Our target was a bacterial protein annotated as a transporter.

Its sequence: MDTNKQPANRPALEGITLEMMVTQLSERIGWEAMGAAVPIRCFAHDPSIKSSLKFLRRTPWARAKVEELYLRVK

The starting nanobody, numbered sequentially rather than by an antibody scheme: DVQLVESGGGLVQPGGSLRLSCVASGFTFSKHYMGWVRQAPGKGLEWVSEIDPKGTTYYADSVKGRFAISRDNAKNTLYLQMNRLKPEDTAVYYCARGEAGYIPREYAGQGTQVTVSS

Predicted starting complex, target first:
């Protein structure tokens, strides 16, 4: 059984959806800066909110890095 | 043990071309996503290009149209053809075994230096 804790145990993110995080990051720092911090395909190749959410929802380690980035920039 | 050995880097003038090679061993090359990441001096990793087992290719917007990734499954070798090189392409280039949408540095070789300068 997977014992990895989910990032949802971060009270500073209460009420903030993944879509909100990606949307605000893309507006504030842009896709290029997001890709430099989290070097995944969806931030470098034809980036969009939709494609990013698709990848991040299925990829817990990447979501965690995006959450860390969001808190750092916020 | 998985081993990846990059080669083909060097010093080149802006507008020039280089072809990187990566010889793989220790796994079934033909069944894996393979790709290139790069790291410029003082910067984080940048995802550059990826090729899936069926030969479908993906490129960062910053290199699309200038770089071409390919693989030769018979030789267990991954290639990156880099054309119209710019100073901002200066970096250490790493070949790695990846997964769809992600190329972990942990499965990368030692890298090959590409320097684009006049």
């Amino acid at each position: 059984m997977d014992t990895n804790k989910q990032p949802a145990n971060r009270p500073a993110l209460e009420g903030i959806t993944l879509e909100m995080m990606v949307t605000q990051l893309s507006e504030r720092i842009g896709w290029e800066a997001m890709g430099a911090a989290v070097p995944i395909r969806c931030f470098a190749h034809d980036p969009s909110i939709k494609s990013s959410l698709k990848f991040l929802r299925r990829t817990p380690w990447a979501r965690a890095k995006v959450e860390e980035l969001y808190l750092r920039v916020k | 043990d998985v081993q990846l050995v990059e080669s083909g880097g060097g010093l080149v003038q802006p507008g020039g071309s280089l072809r990187l090679s990566c010889v793989a061993s220790g796994f079934t090359f033909s069944k894996h996503y393979m790709g290139w990441v790069r790291q410029a001096p003082g910067k984080g990793l940048e995802w550059v290009s990826e090729i899936d087992p069926k030969g479908t290719t993906y490129y960062a917007d910053s290199v699309k149209g200038r770089f071409a990734i390919s693989r030769d499954n018979a030789k267990n070798t991954l290639y990156l053809q880099m054309n119209r090189l710019k100073p901002e392409d200066t970096a250490v280039y790493y070949c790695a075994r990846g997964e769809a949408g992600y190329i972990p540095r942990e499965y990368a070789g030692q890298g090959t230096q590409v320097t684009v300068s006049s």

Every structure and every effect on binding you will meet here was computed, and none was measured.

## Candidate 1: E50V

We began with E50V, which scored far below the starting design, our first baseline. The binder's Glu50, at the edge of CDR2, had formed a salt bridge with Arg41, on a target helix. Valine offered that arginine no negative charge, a likely reason why the nanobody could no longer be placed reliably.

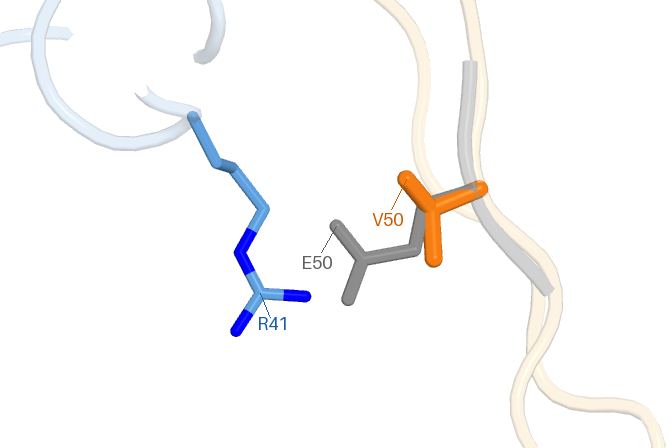
E50V laid onto the baseline pose, with the old side chain gray, the new one orange and target Arg41 blue. Throughout, dashed lines are the polar contacts of just the one model drawn; the discussion ignores those that don't recur across predictions.

## Candidate 2: G101Q

G101Q, in CDR3, was predicted to be severely damaging. The binder's Gly101 had been hydrogen-bonded to target Arg41, backbone to backbone, and with glutamine no convincing complex emerged. So close an approach between main chains may have left little room for a side chain.

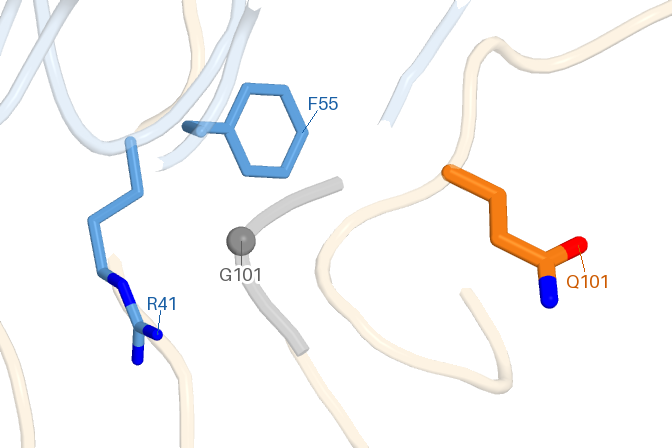
G101Q laid onto the baseline pose, beside target Arg41 and Phe55.

## Candidate 3: G101P

G101P also scored far below the baseline, and its binding mode was uncertain. Proline lacks an amide hydrogen and restricts the backbone, and either feature could have disrupted glycine's bond to target Arg41.

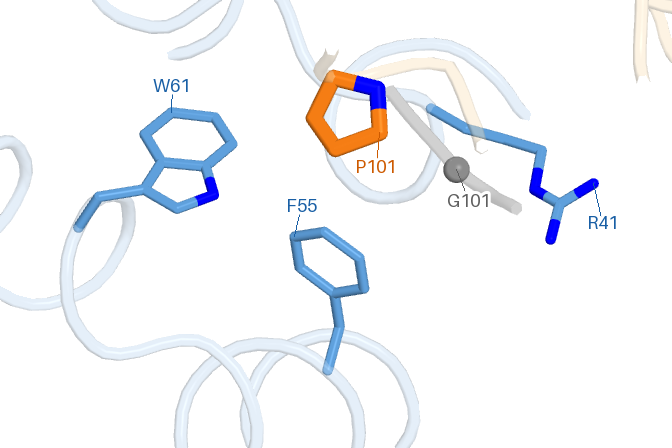
G101P overlaid on the baseline pose, with target Arg41, Phe55 and Trp61.

## Candidate 4: G101W

By the score, G101W was greatly inferior. The smallest residue became the largest, right where the binder's backbone had met target Arg41. Crowding was a plausible cause, though there was no trustworthy structure to confirm it.

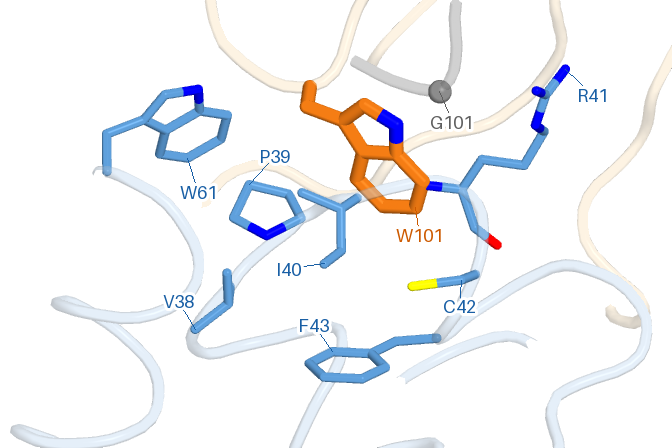
G101W on the baseline pose, among target residues Val38 to Phe43 and Trp61.

## Candidate 5: G101D

G101D was expected to hurt binding badly. You might think an acid would suit the neighborhood of target Arg41, but the arrangement that held glycine's backbone bond gave way to an uncertain one. Apparently a complementary charge could not make up for losing glycine's compactness or flexibility.

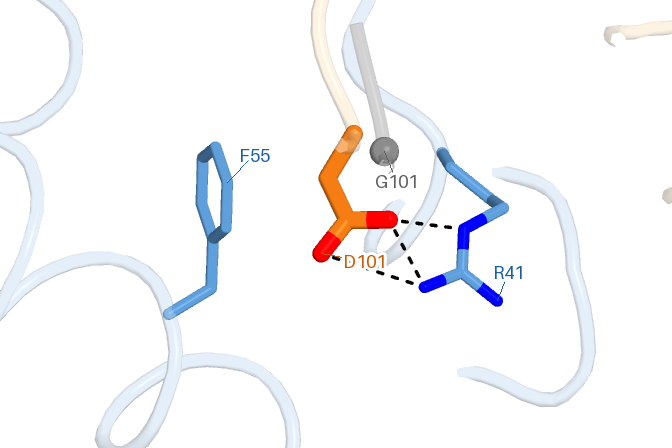
G101D with target Arg41 and Phe55.

## Candidate 6: Y102D

One residue along, Y102D scored far below the baseline. The binder's Tyr102 had rested against target Trp61, and the aspartate variant found no dependable placement. A short, charged side chain was probably a poor partner for that broad aromatic surface.

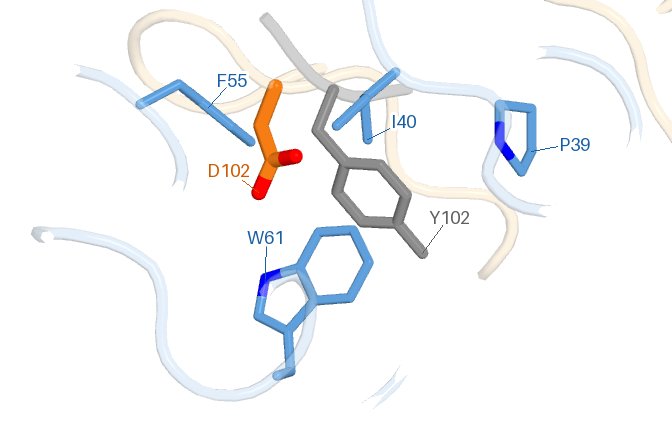
Y102D on the baseline pose, with target Pro39, Ile40, Phe55 and Trp61.

## Candidate 7: A100E

A100E, also in CDR3, was predicted to be advantageous and became the new baseline. The binder's Ala100 had only grazed target Arg41 and Phe55, whereas glutamate formed salt bridges with the target's Arg41 and Arg58. It seems to have supplied both the reach and the charge to engage these helical arginines.

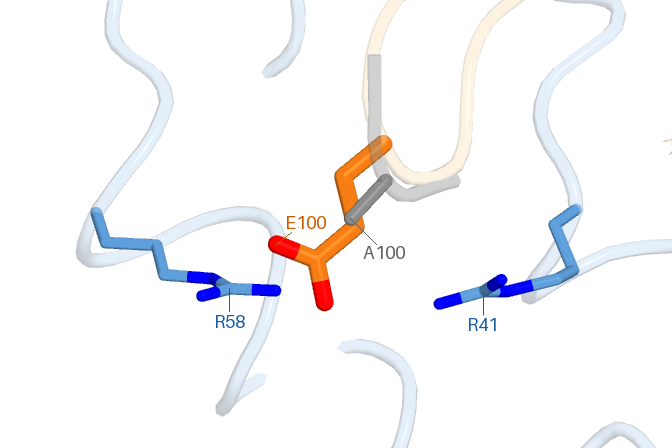
A100E with target Arg41 and Arg58.

## Candidate 8: E50R

Added to that design, E50R was far inferior by the score. The binder's Glu50 had both leaned on target Arg41 and paired with its charge, and after the substitution the complex was poorly defined. Setting one arginine against another presumably turned attraction into repulsion.

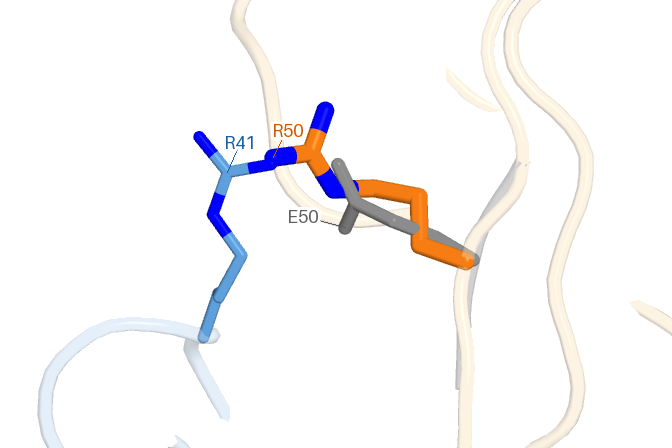
E50R laid onto the baseline pose, next to target Arg41.

## Candidate 9: R105L

R105L scored above the baseline and was carried forward with A100E. Neither arginine nor leucine at this CDR3 position kept up any contact with the target. Elsewhere, the binder's Tyr58 gained a contact with target His45, so the effect may have been indirect, but the contacts did not reveal how.

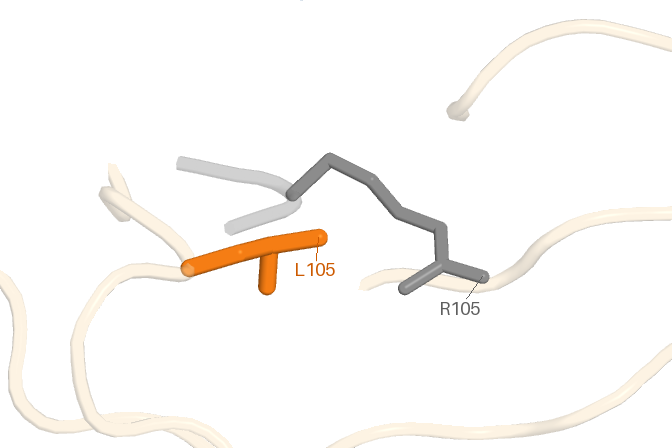
R105L, with no target residue near enough to draw.

## Candidate 10: Y59L

Y59L, in the strand after CDR2, was expected to help, and it too joined the baseline. Tyrosine and leucine made the same hydrogen bond to target His45 through the binder's backbone, while the binder's Asp61 newly settled against that histidine. Perhaps leucine let this stretch sit more snugly along the target loop.

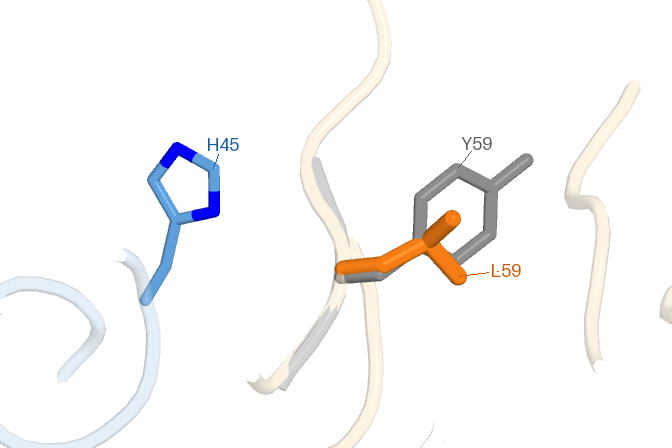
Y59L with target His45.

## Candidate 11: G101M

G101M scored far below the updated baseline. Methionine kept the backbone bond to target Arg41 and even added contacts with the target's Arg41, Cys42 and Phe55, but the binder's Glu50 no longer nestled against that arginine. Accommodating a side chain may have distorted the fit, a reminder that extra contact need not improve a design.

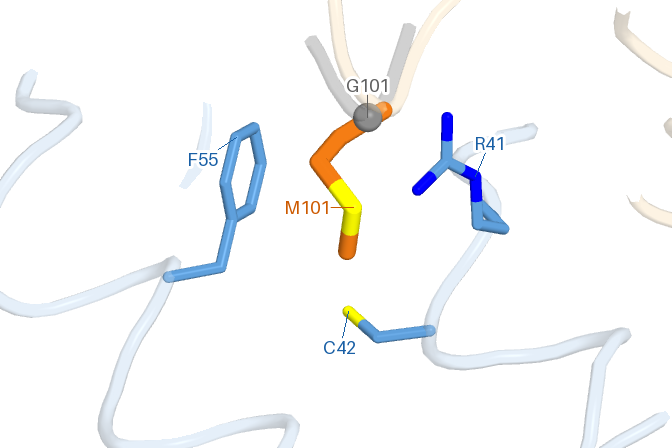
G101M with target Arg41, Cys42 and Phe55.

## Candidate 12: E50R

E50R returned, now alongside the binder's Leu59 and Leu105, and was again predicted to be severely damaging. With glutamate's salt bridge to target Arg41 removed, no credible complex appeared. The gains elsewhere evidently could not offset the reversed charge.

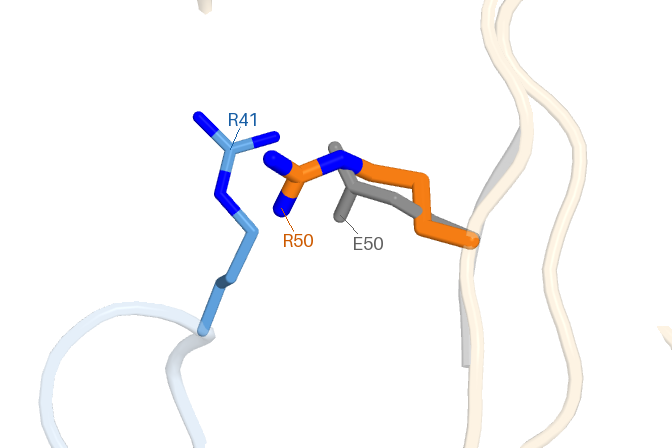
E50R overlaid on the baseline pose, with target Arg41.

## Candidate 13: G101P

Repeated on this baseline, G101P remained far inferior by the score. Where glycine had bonded to the backbone of target Arg41, proline once more left the placement unresolved. That suggested the improved design depended on the same local geometry.

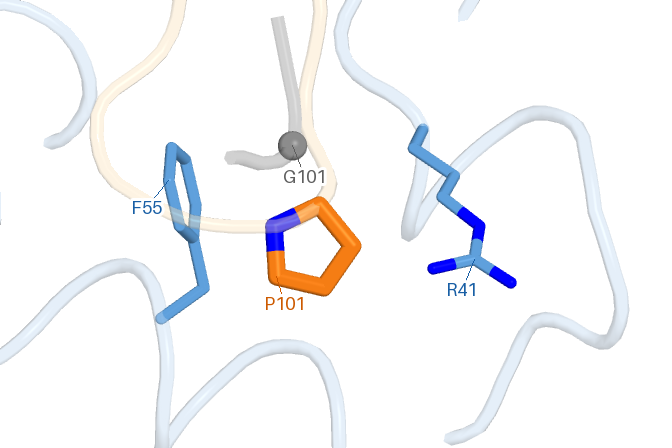
G101P with target Arg41 and Phe55.

## Candidate 14: E50Q

E50Q was expected to hurt binding greatly. Glutamate's salt bridge and close fit with target Arg41 were reduced to a hydrogen bond, and the binder's Asp61 lost its contact with target His45. Glutamine has nearly the same shape but is neutral, so together with valine and arginine it pointed to the negative charge as what mattered here.

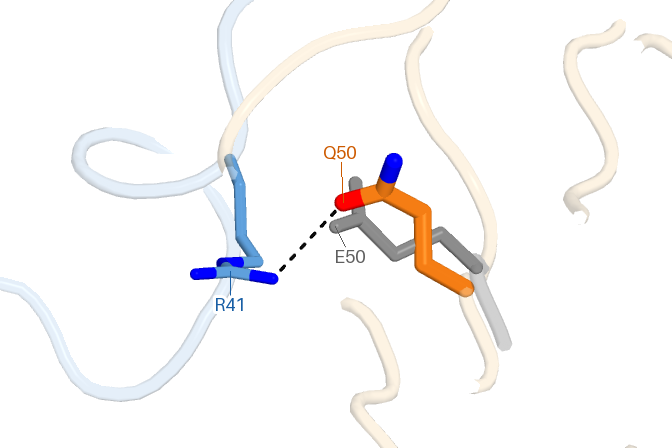
E50Q with target Arg41.

## Candidate 15: Y58N

Y58N scored below the baseline, though less drastically. The binder's Tyr58 had lain against target Arg41 and His45. Asparagine still touched the arginine but met the histidine through a hydrogen bond instead, which was probably worth less than the ring's broad surface.

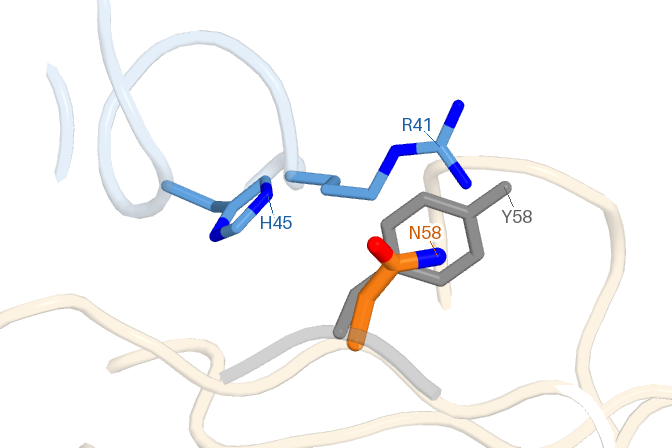
Y58N with target Arg41 and His45.

## Candidate 16: Y102V

Y102V was predicted to be highly damaging. Like the tyrosine, valine contacted target Trp61, and it also reached target Ile40, so the contacts alone did not explain the drop. Taken with aspartate, it suggested that this position needed a large, perhaps aromatic, side chain.

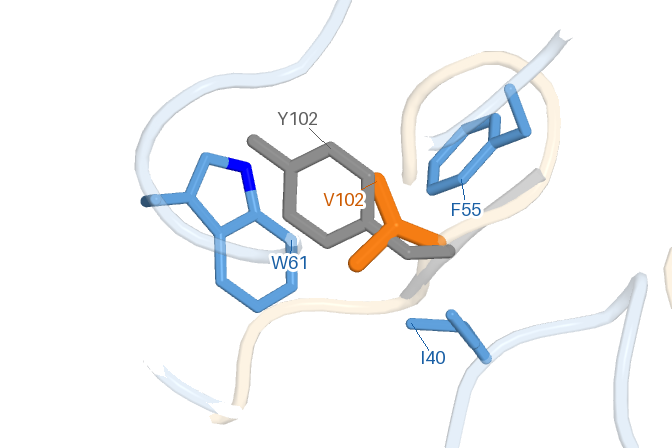
Y102V with target Ile40, Phe55 and Trp61.

## What the predictions favored

The best design was candidate 10, carrying Y59L+A100E+R105L. It scored far above the start, and its interface was modelled with confidence.

Its sequence: DVQLVESGGGLVQPGGSLRLSCVASGFTFSKHYMGWVRQAPGKGLEWVSEIDPKGTTYLADSVKGRFAISRDNAKNTLYLQMNRLKPEDTAVYYCARGEEGYIPLEYAGQGTQVTVSS

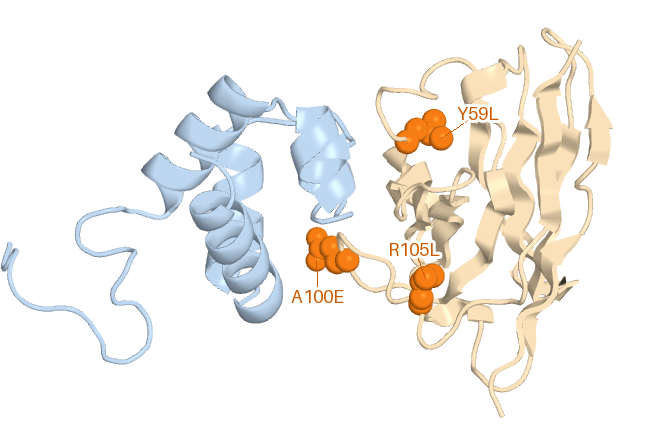
The final complex, with the target pale blue, the binder pale orange and the side chains that differ from the start as orange spheres.

So what did this target want? Above all, the predictions favored a binder that surrounded the target's Arg41, with glutamates at binder positions 50 and 100 and a glycine at 101 to meet its backbone. The binder's Glu100 also reached target Arg58. Aromatic rings were preferred at binder positions 102, against target Trp61, and 58, against target Arg41 and His45.

Leucine was favored at binder positions 59 and 105, for less clear reasons. The binder's Leu45, Trp47 and Asp61 completed the interface along the target stretch from Pro39 to Asp46, although they were never varied.

The substitutions to avoid in the binder, by these predictions, were those that neutralized or reversed the charge at 50, replaced the glycine at 101, or traded the rings at 58 and 102 for smaller side chains.